# Side-chain requirements of a minibinder against a putative Se/S carrier protein

The surface covered by the binder combines a helix, strands bearing several hydrophobic side chains, and loops with exposed backbone. It belongs to a putative Se/S carrier protein-like domain-containing protein from Oscillospiraceae, and the sequence used may represent a single domain. A 93-residue minibinder meets this surface with its second and third helices.

Target sequence: MDCCVIVFSSTHSAMRAEKHLTGRFPVTVMPTPRAVSASCGISLRFPPGDAAGVRAAMEELPGERGCWEIYRLAPDGKADPIVPA

Starting binder: NKNLKKKLFKIYRKIRKAFKLVDKKFEDVDDDDLKDELYDVLKKFFQVLFELFEEAEKAPDDDDEDDLEYQVDSFENSFDNFEDDIREKIRNL

Here is the predicted structure of the unmutated complex.
């Protein structure tokens, strides 16, 4: 499946992100993929076309810097970090 | 596969126990916003759990099963940490 995923350092960060993004983007909770080494077993998935908007929205959250990262999941299960230019 | 379903059922019981704990505490505490927040998070844990159950119902090869077991263990650890947070919040009410 070709999607983007946000991974988190904690459940608190994941839930805060879900609340912040719900209604703005089509985010869905999912099990954290093994391809991504993250501390929290809950991640959010969303369509790749929304990646720039989702990143901008995540940067609005005070105190969450360094607590999340966005990856693109390839159909073969590999995960590539999405880095801003 | 049978081991993964057993782990998932254990986690299911943990989440249900957390629901009951919230129910019991908020019989005497009038804070609907906190109660609803805790319910919403517990429902998200159920949502992820059910997706893991669906993956366990498949007949994955050995590599897929190892990946799924890692996901289940990581998910359980995340719930255990959240359950500790619930218990701390409730104790302070």
């Amino acid at each position: 499946m070709d999607c983007c995923v946000i991974v988190f350092s904690s459940t608190h960060s994941a839930m805060r992100a879900e609340k912040h993004l719900t209604g703005r983007f089509p985010v869905t909770v999912m099990p954290t993929p093994r391809a991504v080494s993250a501390s929290c077993g809950i991640s959010l998935r969303f369509p790749p076309g929304d990646a720039a908007g989702v990143r901008a929205a995540m940067e609005e959250l005070p105190g969450e810097r360094g607590c999340w990262e966005i990856y693109r999941l390839a159909p073969d299960g590999k995960a590539d970090p999405i880095v801003p230019a | 596969n049978k081991n993964l379903k057993k782990k998932l059922f254990k986690i299911y019981r943990k989440i249900r126990k957390a629901f009951k704990l919230v129910d019991k505490k908020f019989e005497d505490v009038d804070d609907d916003d906190l109660k609803d927040e805790l319910y919403d998070v517990l429902k998200k844990f159920f949502q992820v759990l059910f997706e893991l159950f669906e993956e366990a119902e498949k007949a994955p090869d050995d590599d897929d099963e190892d990946d799924l077991e890692y996901q289940v263990d990581s998910f359980e650890n995340s719930f255990d940490n959240f359950e500790d947070d619930i218990r701390e919040k409730i104790r302070n009410l």

All structures and outcomes here are computational predictions, and none has been measured experimentally. Each candidate mutates the current lead, initially the starting binder, and is compared with it.

## 1. Val41 to Thr and Ser78 to Thr

In the starting binder, Val41 on helix 2 rests against target Met15, while Ser78 on helix 3 hydrogen-bonds to the backbone of target Gly41. With both mutated to threonine, predicted affinity is higher, and this candidate becomes the current lead.

Both threonines keep their predecessors' contacts, while binder Phe82 loses touch with target Thr11. The contacts do not explain the gain, and neither mutation can be credited alone.

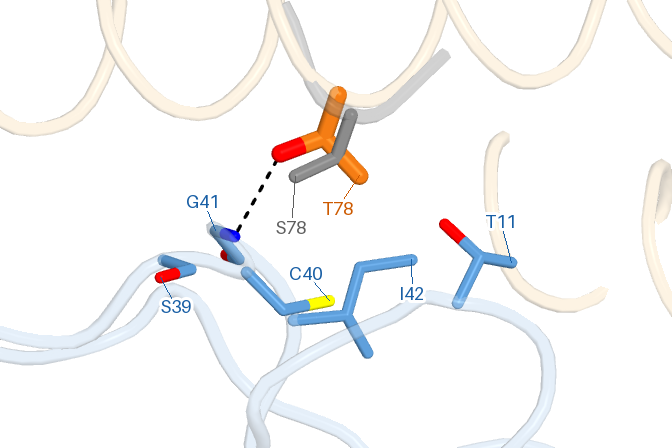
Ser78 to Thr near target Thr11, Gly41 and Ile42, with the old side chain gray, the new one orange and target residues blue. In every panel, a dashed line is a polar contact in that particular model; only those that persist from model to model count as bonds in the text.

## 2. Thr41 to Leu and Tyr70 to Asp

The binder's new Thr41 lies against target Met15, and its Tyr70, on helix 3, against target Arg34. The double mutant scores far below the current lead and is discarded.

Leu41 still meets Met15. Asp70 forms a salt bridge with Arg34, but binder Asp67 loses its own, so one ion pair merely replaces another. Leucine's extra bulk or the missing aromatic ring could account for the drop.

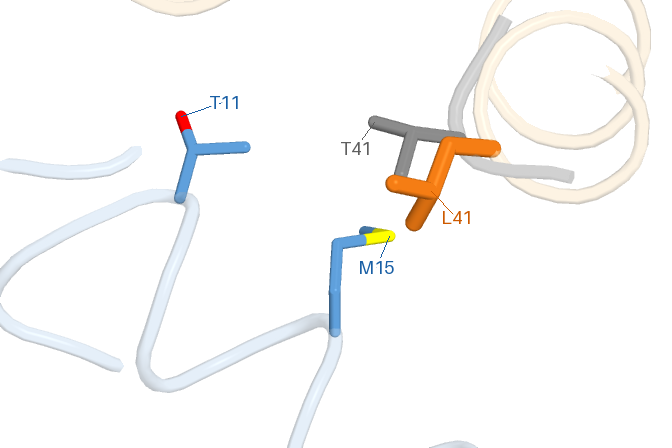
Thr41 to Leu beside target Thr11 and Met15.

## 3. Tyr70 to Phe and Ser74 to Asp

On binder helix 3, Tyr70 contacts target Arg34, and Ser74 only grazes target Cys40 and Gly41. Mutating both leaves predicted affinity about the same, so the current lead stands.

Phe70 retains the arginine contact, suggesting that the tyrosine hydroxyl is dispensable. Asp74 adds only a faint contact with target Thr32.

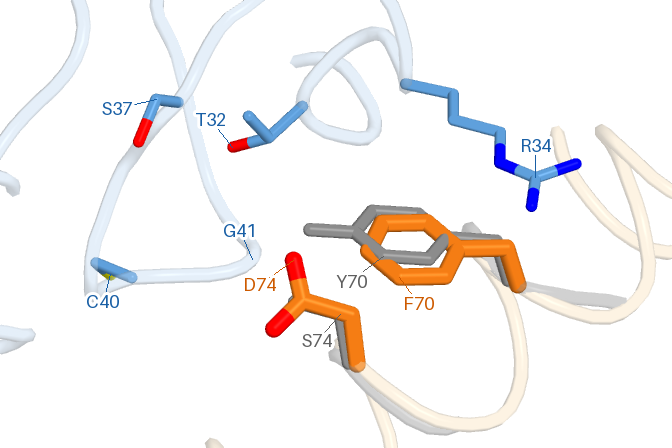
Tyr70 to Phe and Ser74 to Asp, with target Thr32, Arg34, Cys40 and Gly41.

## 4. Asp30 to Gly

Asp30 sits in a binder loop and has no lasting contact with the target. The glycine candidate scores about level with the current lead and is not kept. Gly30 is equally unengaged, which probably explains the tolerance.

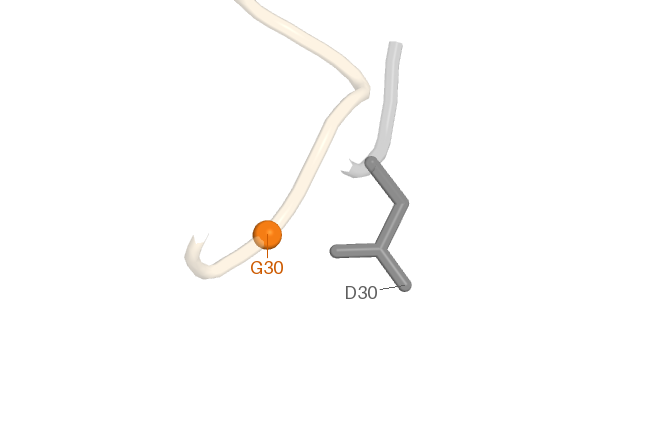
Asp30 to Gly, with the old binder overlaid on the new pose and no target residue near enough to draw.

## 5. Asp40 to Tyr

Although it adjoins Thr41 on binder helix 2, Asp40 makes no stable target contact. Predicted affinity is higher with tyrosine, and this candidate takes over as the current lead.

Tyr40 hydrogen-bonds to target Glu18 and lies against both that residue and target Lys19. Its long aromatic side chain appears to extend the interface along the target helix. Removing a negative charge near Glu18 may also help.

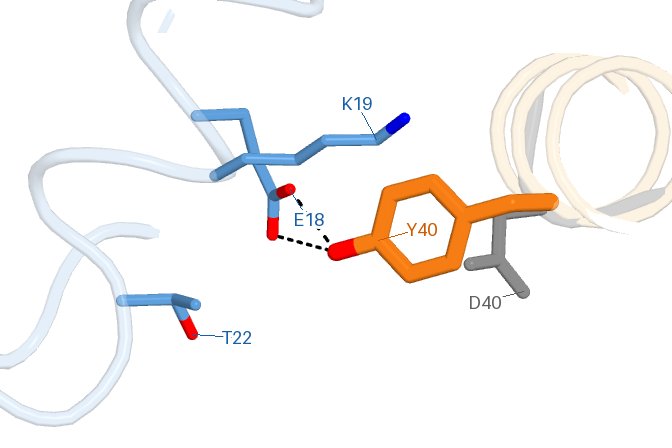
Asp40 to Tyr beside target Glu18, Lys19 and Thr22.

## 6. Gln71 to His

In the current lead, Gln71 on helix 3 touches target Pro31 and hydrogen-bonds to the backbone of target Thr32. Histidine gives a far lower predicted affinity and is rejected.

The binder can no longer be placed reliably, so no new contacts can be assigned. A rigid ring may be unable to reproduce the reach and geometry of the glutamine amide.

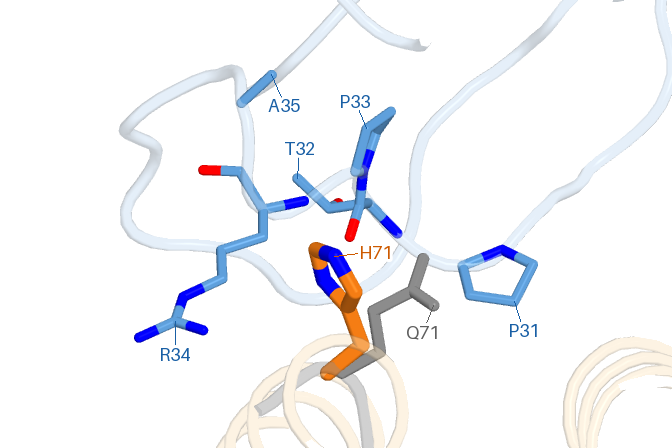
Gln71 to His, overlaid on the earlier pose, with target Pro31 through Ala35.

## 7. Glu57 to Asp and Ser74 to Asn

Glu57 on binder helix 2 has no steady partner on the target, while binder Ser74 brushes target Cys40 and Gly41. The pair of mutations makes little difference to predicted affinity, and neither is retained.

Asp57 stays uninvolved. Asn74 additionally approaches target Thr32, Ala38 and Ser39, apparently too lightly to matter.

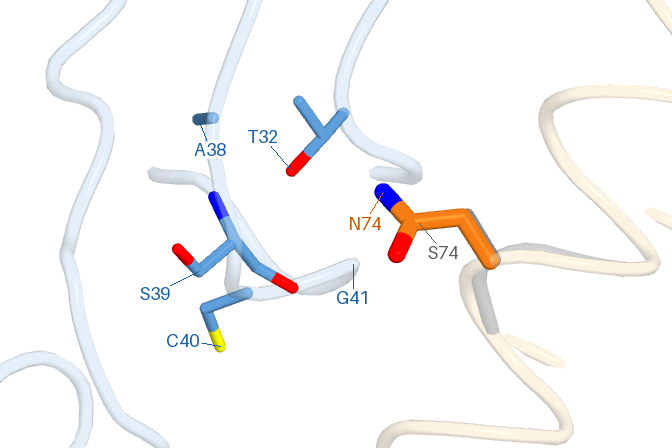
Ser74 to Asn near target Thr32 and Ala38 through Gly41.

## 8. Leu49 to Val and Ser74 to Asn

The same mutation of the lightly engaged Ser74 now accompanies a shortening of Leu49, a helix 2 residue without sustained target contact. This candidate scores on a par with the current lead, which stays in place.

Val49 gains no contact. Asn74 here hydrogen-bonds to the backbone of target Ala38, although the bond may only repay the cost of displacing water.

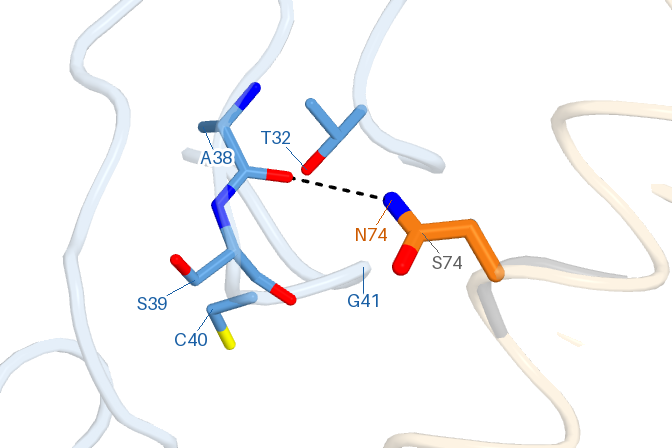
Ser74 to Asn with target Thr32, Ala38, Ser39, Cys40 and Gly41.

## 9. Val48 to Pro and Asp67 to Leu

Val48 on binder helix 2 nestles among target Val29, Met30, Pro31 and Ile42, and Asp67 on helix 3 forms a salt bridge with target Arg34. Replacing both makes predicted affinity far lower, and the candidate is dropped.

No dependable bound arrangement emerges. Proline lacks the backbone hydrogen that a helix needs, and leucine cannot form an ion pair, so either mutation could be responsible.

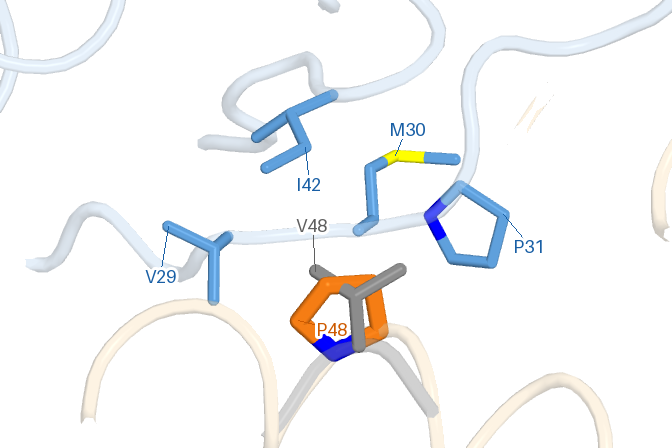
Val48 to Pro, overlaid on the earlier pose, with target Val29, Met30, Pro31 and Ile42.

## 10. Glu51 to Gln and Ser74 to Arg

Glu51 on binder helix 2 touches target Pro31 and forms a salt bridge with target Arg45, whereas binder Ser74 only skims the surface. Predicted affinity is essentially unchanged, and the mutations are not carried forward.

Gln51 keeps the Pro31 contact and hydrogen-bonds to Arg45 and the backbone of target Val29. Arg74 hydrogen-bonds to the target backbone at Thr32, Pro33, Val36 and Ala38, and binder Gln71 gains contact with target Arg34. Losing the salt bridge or immobilizing a flexible arginine may offset these additions.

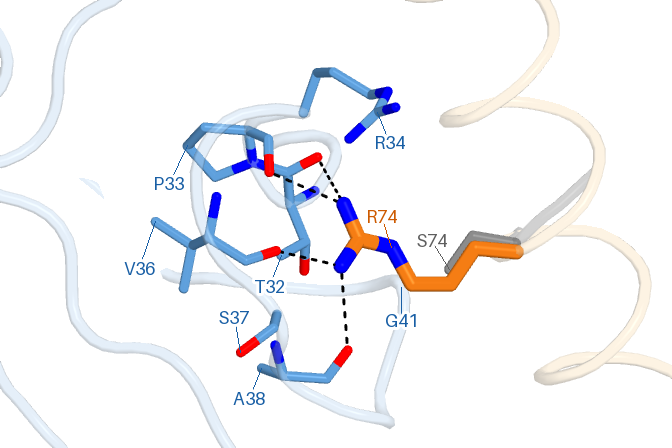
Ser74 to Arg among target Thr32, Pro33, Val36, Ala38 and Gly41.

## 11. Asn92 to Gln

Asn92, near the end of binder helix 3, has no persistent target contact. The candidate scores much like the current lead and is set aside. Gln92 also finds no partner, presumably because it lies too far from the interface.

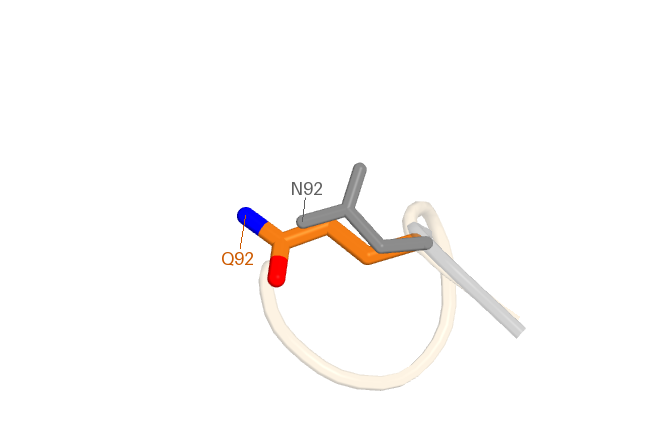
Asn92 to Gln, with no target residue close enough to show.

## 12. Glu37 to Gln and Thr41 to Gln

On binder helix 2, Glu37 just reaches target Lys19, and Thr41 contacts target Met15. With glutamine at both sites, the candidate scores far below the current lead and goes no further.

Its placement is too uncertain for contacts to be read. Both candidates with a longer residue at binder position 41 fare badly, suggesting limited room there, but each carries a second mutation.

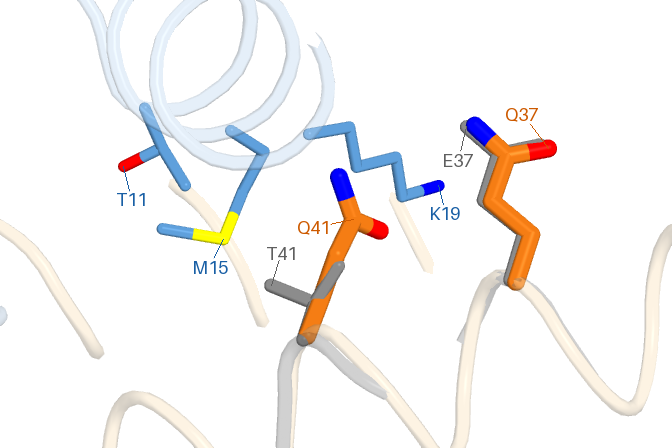
Glu37 to Gln and Thr41 to Gln, overlaid on the earlier pose, with target Thr11, Met15 and Lys19.

## 13. Ser74 to Asn

Binder Ser74, in marginal contact with target Cys40 and Gly41, is now mutated alone. Predicted affinity holds roughly steady, and serine is retained. Asn74 again hydrogen-bonds to the backbone of target Ala38, indicating that this bond brings little benefit even without an accompanying mutation.

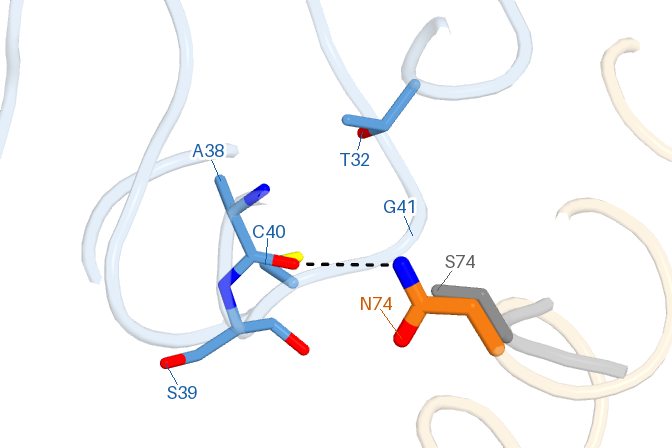
Ser74 to Asn facing target Thr32 and Ala38 through Gly41.

## 14. Lys44 to Arg and Asp66 to Glu

Lys44 on binder helix 2 lies against target Met15 and Val29 and forms a salt bridge with target Glu18. Asp66 on helix 3 scarcely reaches target Arg34. The candidate scores about even with the current lead and does not replace it.

Arg44 reproduces the lysine's contacts, and the longer Glu66 forms a salt bridge with Arg34. That arginine already pairs with binder Asp67, so a second acidic partner may add little.

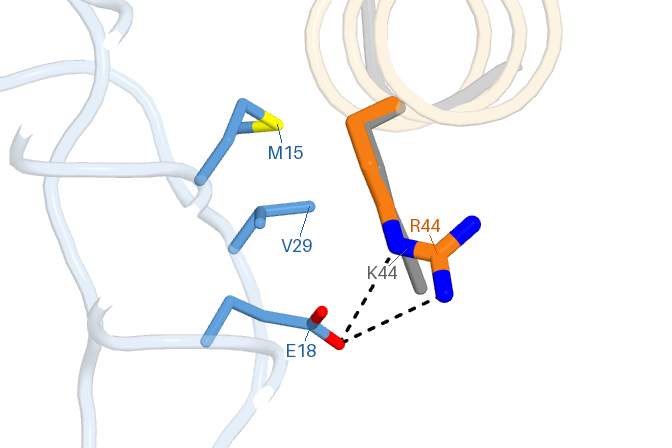
Lys44 to Arg with target Met15, Glu18 and Val29.

## 15. Gln47 to Met and Leu52 to Phe

Gln47 and Leu52, both on binder helix 2, contact target Val29 and Pro31, respectively. Predicted affinity is far lower for the double mutant, so the current lead remains.

Each new residue keeps the same partner, leaving the loss unexplained by contacts. The bulky phenylalanine may fit poorly against Pro31, although methionine could also contribute.

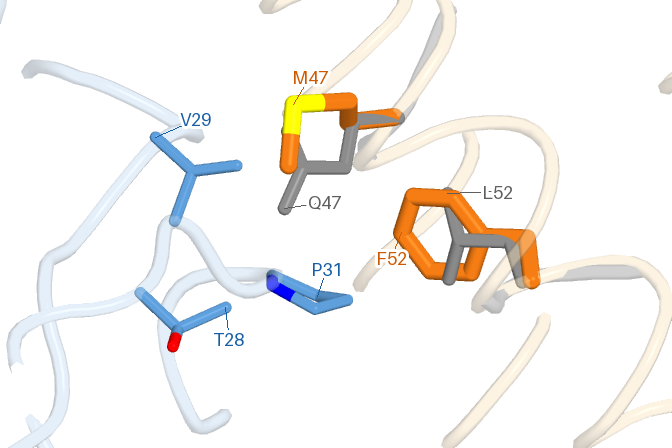
Gln47 to Met and Leu52 to Phe beside target Thr28, Val29 and Pro31.

## 16. Phe45 to Leu and Gln47 to Met

Phe45 on binder helix 2 spans target Thr11 and Ile42, while binder Gln47 meets target Val29. This candidate scores below the current lead and is not adopted.

Leu45 keeps Ile42 but loses Thr11, and Met47 still touches Val29. The smaller side chain at position 45 plausibly covers the patch less well. However, Met47 is shared with the preceding candidate and may be a liability in both.

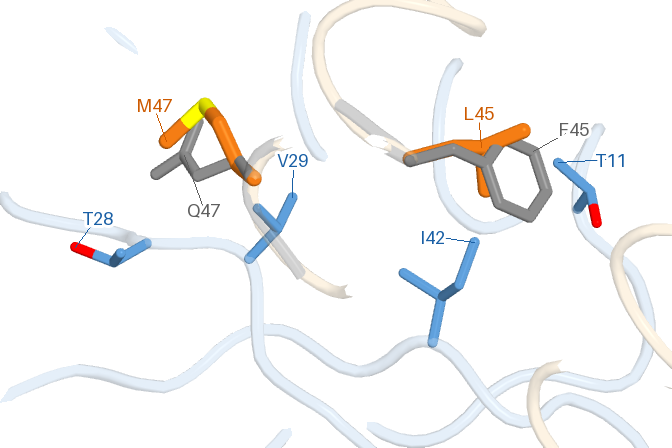
Phe45 to Leu and Gln47 to Met with target Thr11, Thr28, Val29 and Ile42.

## 17. Gln71 to Ser

This mutation shortens binder Gln71, which touches target Pro31 and bonds to the backbone of target Thr32. The result is a far lower predicted affinity, and glutamine stays.

The binder adopts a different pose, with Ser71 touching target Met15 and hydrogen-bonding to target Glu18. Serine is probably too short to reach Thr32. Together with the histidine result, this suggests that glutamine helps set the binder's orientation.

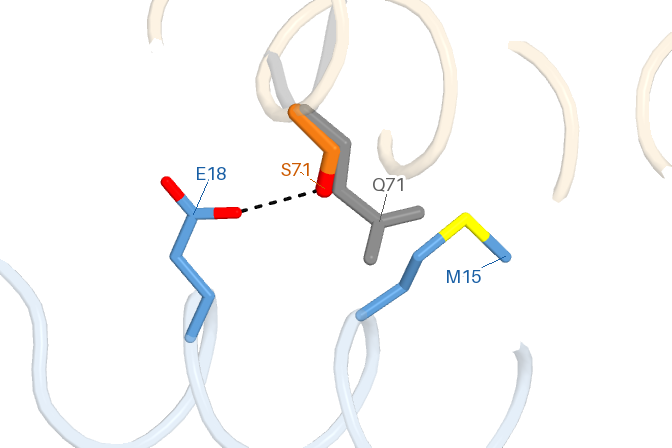
Gln71 to Ser near target Met15 and Glu18, with the old binder overlaid on the new pose.

## The resulting design and its interface

Candidate 5 is the best overall. It carries Asp40 to Tyr, Val41 to Thr and Ser78 to Thr, and its predicted affinity is higher than that of the starting binder, with a confidently modelled interface.

Final binder: NKNLKKKLFKIYRKIRKAFKLVDKKFEDVDDDDLKDELYYTLKKFFQVLFELFEEAEKAPDDDDEDDLEYQVDSFENTFDNFEDDIREKIRNL

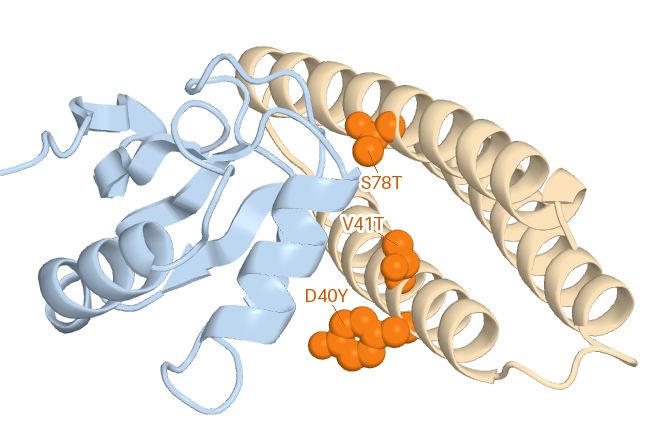
The final complex, with the target pale blue, the binder pale orange and side chains that differ from the start as orange spheres.

The predictions most clearly favor two binder residues tested by single mutations: glutamine at 71, bonding to the backbone of target Thr32, and tyrosine at 40, reaching target Glu18 and Lys19. Threonines at binder positions 41 and 78 are favored as a pair.

Evidence from double mutants is less direct. It supports keeping the binder's hydrophobic Phe45, Val48 and Leu52, along with Gln47, over the patch formed by target Thr11, Val29 through Pro31, and Ile42. Target Arg34 appears best served by an acidic residue at binder position 67 and an aromatic ring at 70, while target Glu18 accepts either lysine or arginine at 44.

The predictions argue against histidine or serine at binder position 71 and, more tentatively, against proline at 48, methionine at 47, a smaller residue at 45 and larger ones at 41 or 52. Extra polar contacts from binder positions 66 and 74 bring no evident gain in predicted affinity, nor do the mutations tried away from the interface.